The target is cytochrome c from a Betaproteobacteria bacterium.

Target sequence: MKPLRAPSLLLVGALLLLLPRTAAAQNGPDGKALYDRLCKSCHGPAGAQPTPAMVKLMKVQAVTDSAFITKFSEDSLVTILEKGTGSKYMKPYAEKMTREEMVALVKYLKTFERKSGP

Starting binder sequence: MSPISEKEIEKQLKKFVKLMAKYGEEKVIKDEKFEKDLKEFVERAKVQFGSADKARDYISKKIDELAKEDPKKAEIYYLLAGLVNSALN

This is the structural model for those sequences.
Amino acid sequence: MKPLRAPSLLLVGALLLLLPRTAAAQNGPDGKALYDRLCKSCHGPAGAQPTPAMVKLMKVQAVTDSAFITKFSEDSLVTILEKGTGSKYMKPYAEKMTREEMVALVKYLKTFERKSGP
Amino acid sequence: MSPISEKEIEKQLKKFVKLMAKYGEEKVIKDEKFEKDLKEFVERAKVQFGSADKARDYISKKIDELAKEDPKKAEIYYLLAGLVNSALN
């Protein structure tokens, strides 16, 4: 039970800074912000289910549920965003988002595929 | 198309929710007059705020406030939020 203020925390921090793993969290559109602004009202808060009314009346899918999102590739999800589903409630986004924005949103959705299970 | 004031936005949101509470969500959202009124509402909101994104931001915040003030109708307000977002798209 010695003091835990050892300088070795600084060495661990410096080592982490040397790892080239942070590139994924940089520039470009913010997929979470896009989801919260454009998708959440229908598809539910991230990690939650859509409301029963959305599921029943508008046939909304739980796109941040790992069981759902695992079924789709990034390319197929971008295509769904570009073209819509044919539903008047999920119209095409090709003229509402740039492709870079659609890719950023899809990468955000795919982060829910990698959630550790129970 | 004339703008719609913030006071009129709140009044119209409450009116939509009141209709759905009275007649049922499914019946109202399939009604042609409701679809026309919703489309007109979102177009006027776009005029008022200058863009779909700004209208979306304002209306989503207003709906959240109204849902908190009326918990019994909160799920209807959330359905309306989705309908407005879809209509703005």

All structures and outcomes here are computed predictions, and none has been confirmed by experiment.

The first candidate changes the binder's last residue, N89, which rests against target Y93. With N89H, the binder is predicted to bind better, and it becomes the template. The histidine lies against target K91, Y93 and K96 and hydrogen-bonds to the P92 backbone, while its own backbone bonds to K96. A ring that can both pack and hydrogen-bond probably suits this loop, although binder S86 loses its bond to the target Y89 backbone.

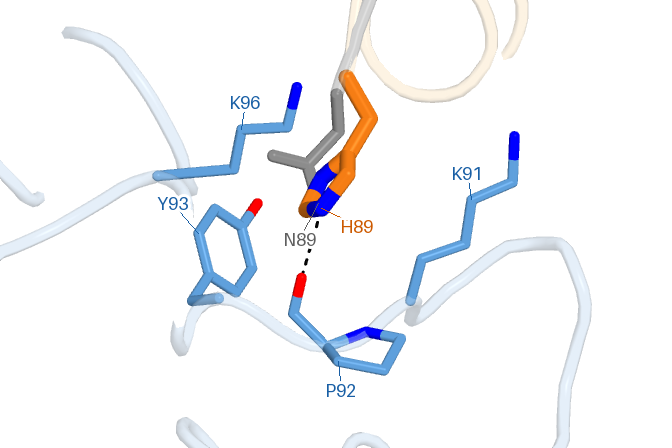
N89H beside target K91, P92, Y93 and K96, with the old side chain gray, the new one orange and target residues blue. The close-ups each come from a single predicted structure, whose polar contacts are dashed; the description keeps to bonds found in a majority of the models.

A81T+H89D replaces that histidine and an alanine in the binder's last helix that grazes target S41. The candidate falls far below the template in predicted binding. It has no reliable placement on the target, which could reflect the missing ring, the branched threonine or both.

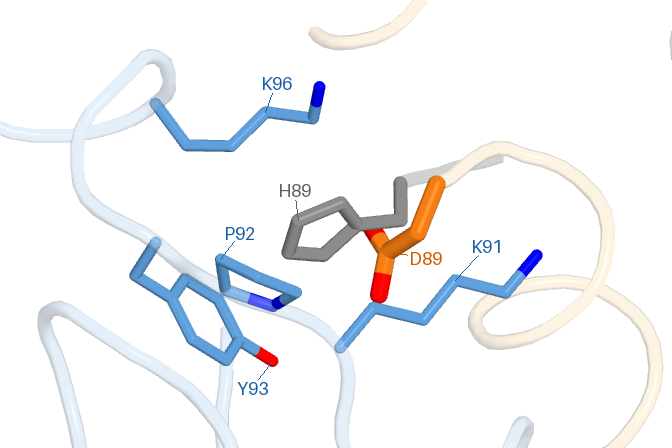
H89D with target K91, P92, Y93 and K96.

Q12K+E35K alters binder Q12, which has no lasting target contact, and E35, which forms a salt bridge with target K88. The pair leaves the modelled hold much looser. K35 now sets a positive charge beside K88, and binder N85 loses its bond to the target L38 backbone. Repulsion is the likely cause, though neither change is tried alone.

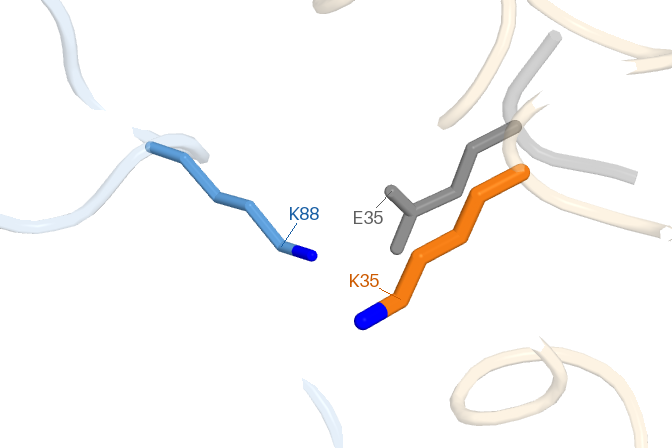
E35K with target K88.

N85D+H89F changes the terminal histidine along with binder N85, which hydrogen-bonds to target S41 and the L38 backbone. The predicted hold loosens sharply, and the binder's position becomes uncertain. Neither new side chain can donate a hydrogen bond, so either may be responsible.

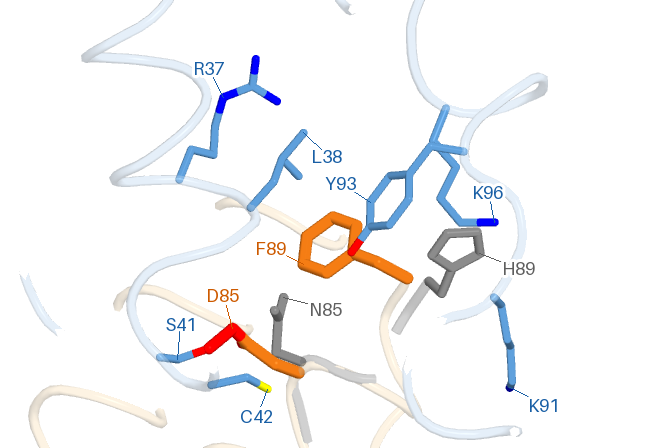
N85D and H89F with target R37, L38, S41, C42, K91, Y93 and K96.

A81I+S86R enlarges the alanine near target S41 and the serine that touches target Y89 and bonds to the K88 backbone. The modelled complex appears far less stable. No dependable arrangement emerges, perhaps because the larger side chains crowd the helix face or because arginine approaches target lysines.

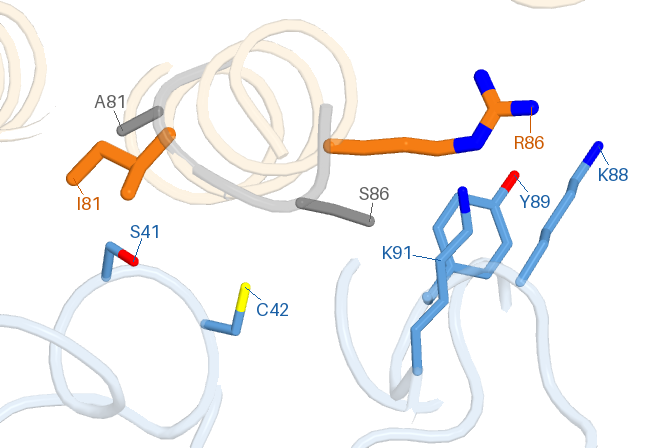
A81I and S86R with target S41, C42, K88, Y89 and K91.

P3A changes a proline near the binder's N-terminus with no steady target contact. Predicted binding ends up about as before, and the template stays. The alanine is likewise uninvolved in the interface.

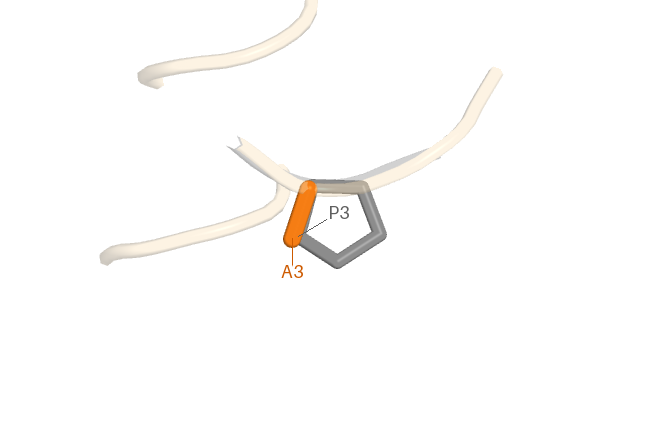
P3A, with no target residue near enough to draw.

E25Y+R56K changes binder E25, which skims target A53 and L57, and R56, which lies against target R37 and L38 despite sharing the charge of R37. The candidate is predicted to underperform the template badly. Yet Y25 settles against A53 and L57, binder E26 pairs with target K56, and binder E75 touches A53 and bonds to its backbone. The new lysine bonds to the R37 backbone but gives up the arginine's packing, a loss that may outweigh those gains.

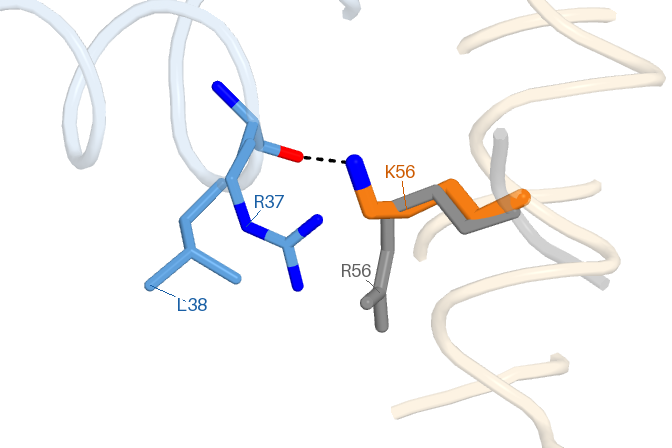
R56K with target R37 and L38.

E75I replaces a glutamate in the binder's last helix that brushes target P52. It leaves the computed hold far looser, with no trustworthy binding geometry. So light a contact does not explain so large an effect.

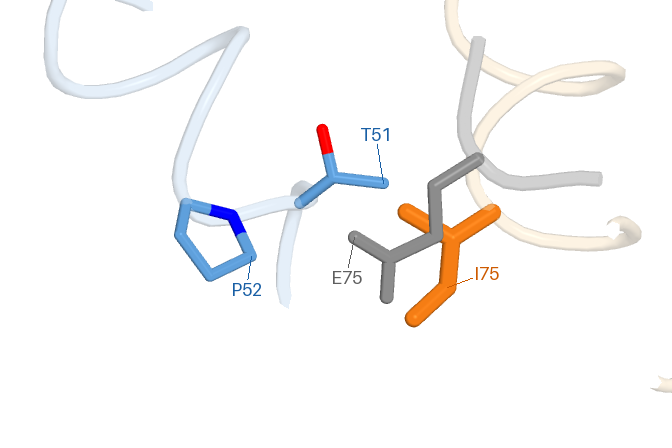
E75I with target T51 and P52.

L79N replaces a binder leucine that sits against target M54. The predicted hold weakens greatly, and the binder finds no settled position. A shorter, polar amide is probably a poor partner for the oily methionine side chain.

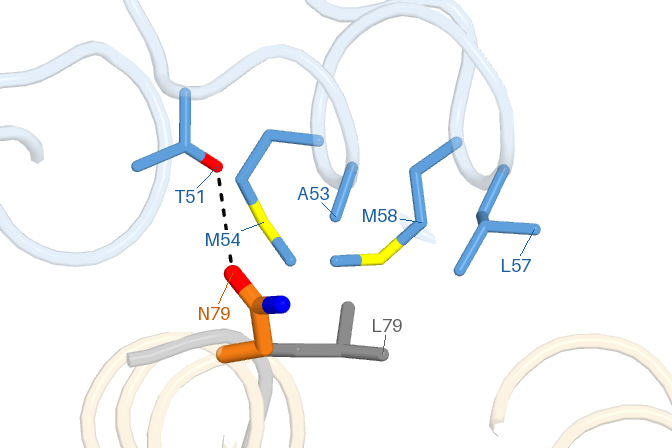
L79N with target T51, A53, M54, L57 and M58.

I29R+H89E puts charges in place of binder I29, which contacts target L57, and the histidine on the K91–K96 loop. The complex appears much less stable in the prediction, and its geometry is unreliable. Losing either the hydrophobic contact or the ring could account for this.

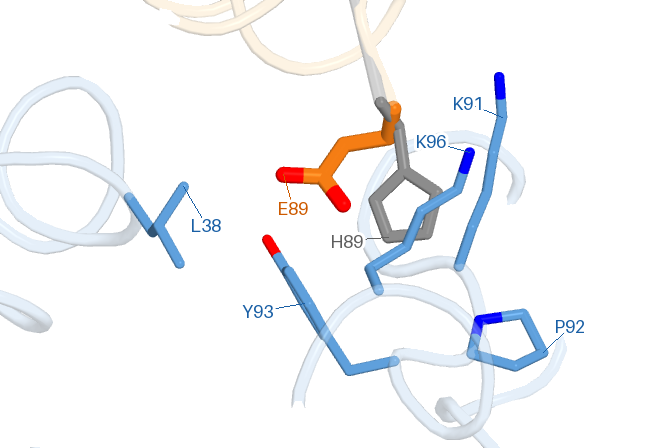
H89E, laid onto the earlier design's pose, with target L38, K91, P92, Y93 and K96.

R56K now comes alone, replacing the arginine that lies along target R37 and L38. The binder is expected to bind far worse. Lysine again trades packing for a bond to the R37 backbone, and binder N85 loses its bond to L38. This change could therefore explain the result of E25Y+R56K by itself. Since the charge is unchanged, arginine's reach and flat guanidinium group seem to matter.

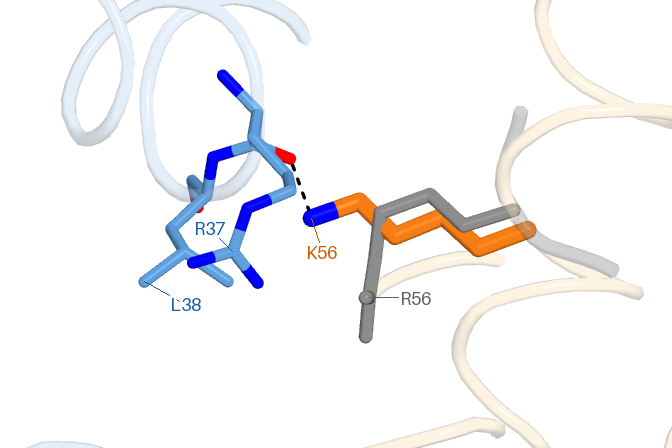
R56K with target R37 and L38.

D53V+A81V changes binder D53, a salt-bridge partner of target R37, and the alanine beside target S41. The candidate trails the template by a wide margin in predicted binding and cannot be placed reliably. The lost acid may matter, and valine, like threonine and isoleucine, branches near the backbone, which helices tend to disfavor.

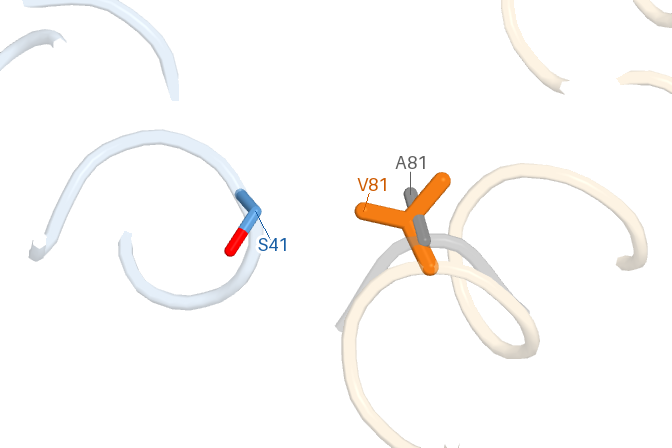
A81V with target S41.

E26K+Y78Q changes binder E26, which leans on target L57, and Y78, which only lightly meets target S41, T51 and M54. The pair leaves the predicted hold tighter and joins the template. K26 keeps the L57 contact, and Q78 fits against T51. The slimmer, flexible glutamine may suit this spot better than a ring, but the credit cannot be divided.

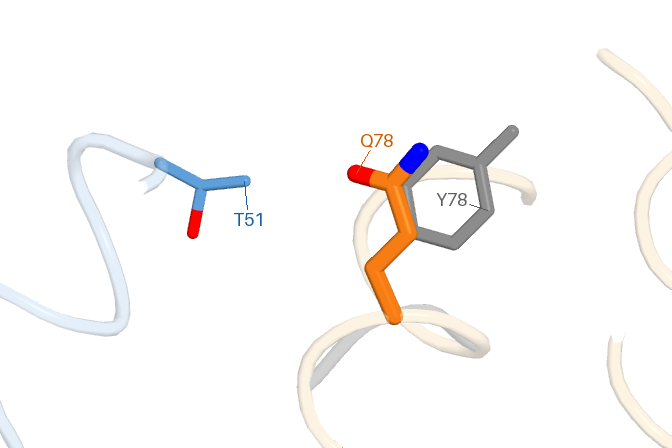
Y78Q with target T51.

E25M returns to the binder glutamate at the edge of target A53 and L57. The modelled hold tightens, and the change is carried forward. M25 rests on A53, while binder E75 now touches A53 and hydrogen-bonds to its backbone. An uncharged, flexible chain plausibly covers this nonpolar surface better than a carboxylate.

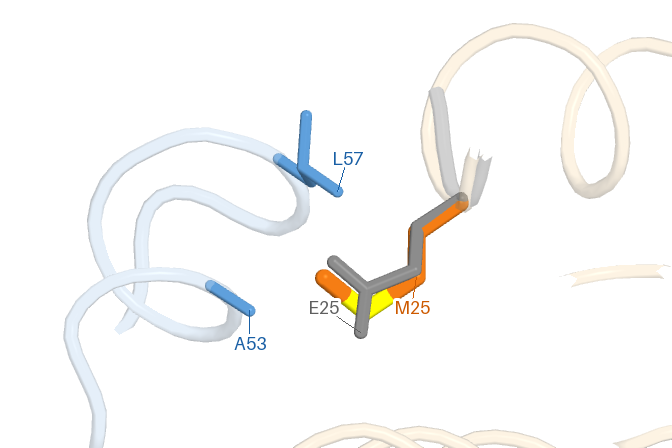
E25M with target A53 and L57.

R56Y puts a ring in place of the binder arginine against target R37 and L38. The predicted complex appears far less stable. Tyrosine only grazes R37 and S41, binder Q78 leaves target T51, and H89 loses its contacts with target K91 and P92. Like lysine, tyrosine seems unable to reproduce the arginine's fit.

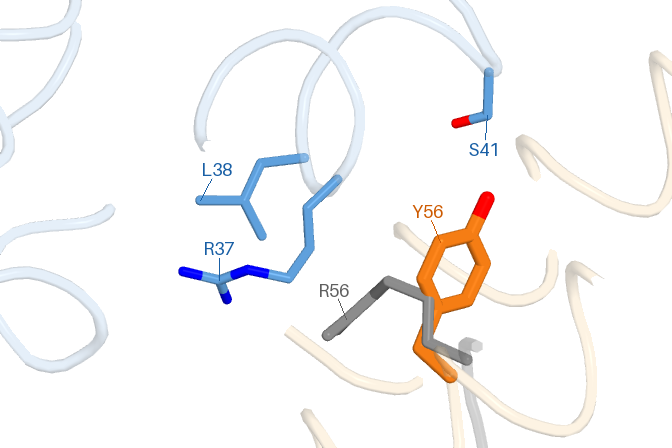
R56Y with target R37, L38 and S41.

D53N+K62L changes the binder aspartate paired with target R37 and a lysine on the same helix with no steady target contact. The binder ends up with better predicted binding, and both changes enter the template. N53 lies against R37, binder D57 takes over the salt bridge, and binder R56 no longer holds its charge close to R37. This rearrangement is a plausible cause, though L62, still off the interface, may help indirectly.

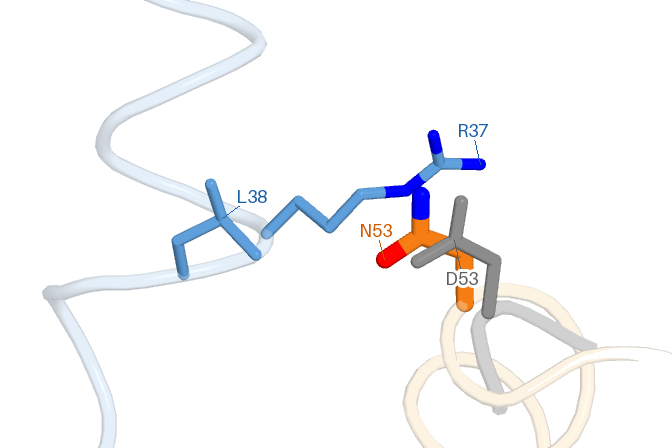
D53N with target R37 and L38.

N53D+E75R restores the aspartate beside target R37 and replaces the binder glutamate bonded to the target A53 backbone. The candidate is predicted to underperform the template. D53 scarcely reaches R37, the D57 salt bridge disappears, and R75 makes no lasting contact. Either site could account for the decline.

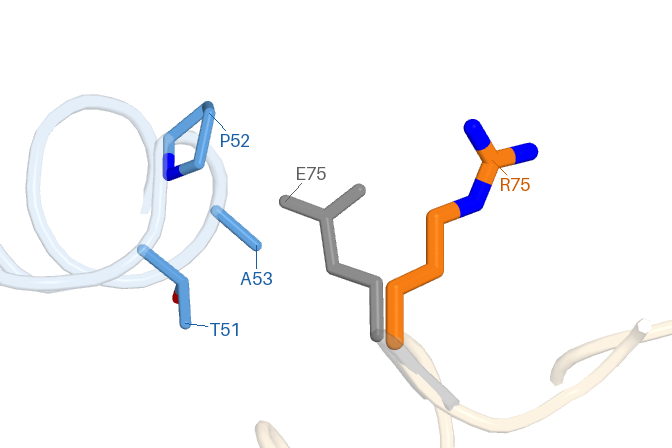
E75R with target T51, P52 and A53.

K26W+A81Q enlarges binder K26, on target L57, and A81, near target S41. It leaves the computed hold much looser. W26 covers target K56 and L57, Q81 presses on S41, and binder L83 reaches target Y89. However, binder N53 leaves R37, N85 loses its bond to L38, and R56 again brings its charge near R37. The added bulk may shift the binder out of its better fit.

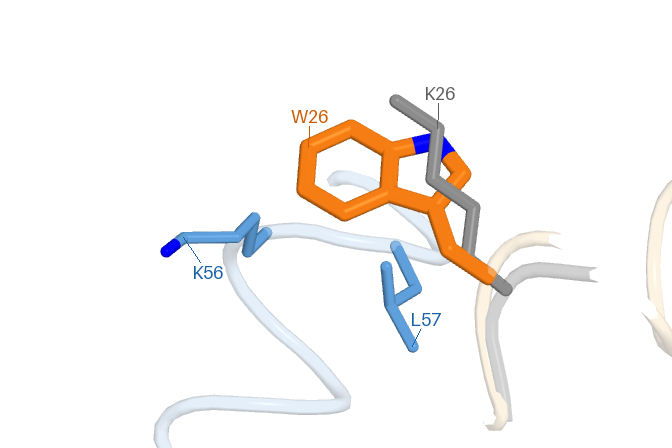
K26W with target K56 and L57.

L83M replaces the binder leucine against target M58. The predicted hold is essentially unchanged, so leucine stays. Methionine keeps the M58 contact and also reaches target Y89, suggesting that either hydrophobic chain serves here.

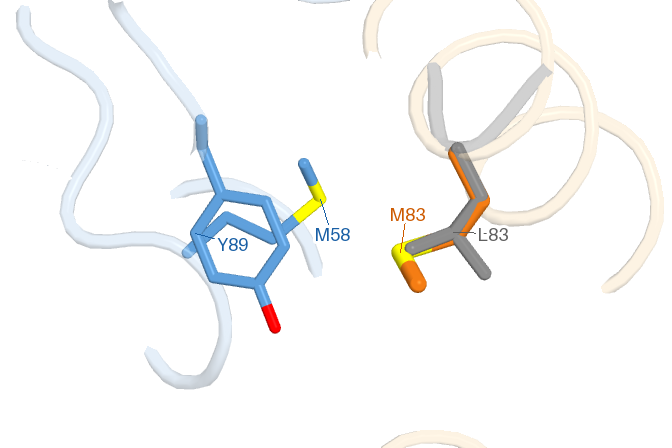
L83M with target M58 and Y89.

The best design overall carries E25M+E26K+D53N+K62L+Y78Q+N89H. It is predicted to bind far better than the starting binder, and its interface is modelled with confidence.

Final binder sequence: MSPISEKEIEKQLKKFVKLMAKYGMKKVIKDEKFEKDLKEFVERAKVQFGSANKARDYISKLIDELAKEDPKKAEIYQLLAGLVNSALH

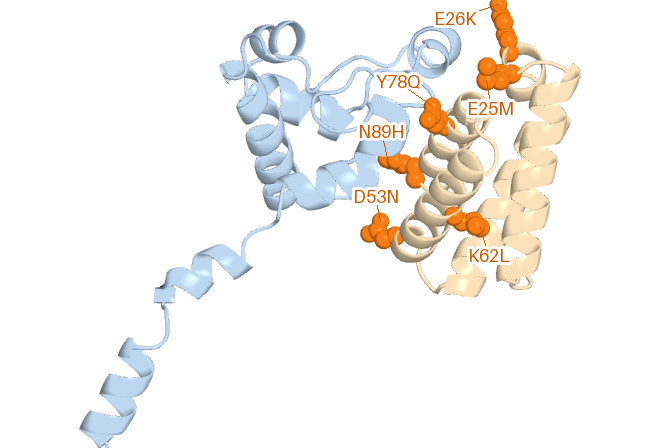
The whole final complex, with the target pale blue, the binder pale orange and side chains that differ from the start as orange spheres.

The predictions favor a binder that covers target A53, M54, L57 and M58 with hydrophobic side chains: M25, I29, L79 and leucine or methionine at 83. Binder K26 and Q78 flank them, against target L57 and T51. Around target R37 and L38, the favored set is binder R56 for packing, neutral N53 and acidic D57. The remaining polar anchors are binder E75 at the target A53 backbone, N85 at L38 and S41, E35 and S86 at K88, and H89 on the K91–K96 loop.

The clearest changes to avoid, each sharply lowering predicted binding alone, are lysine or tyrosine at binder position 56, isoleucine at 75 and asparagine at 79. Evidence from paired changes is less certain, but it argues against enlarging A81, placing a positive charge opposite target K88, or replacing I29, N85, S86 or H89. Added contacts appear to be of little help when existing ones around target R37 and L38 are lost.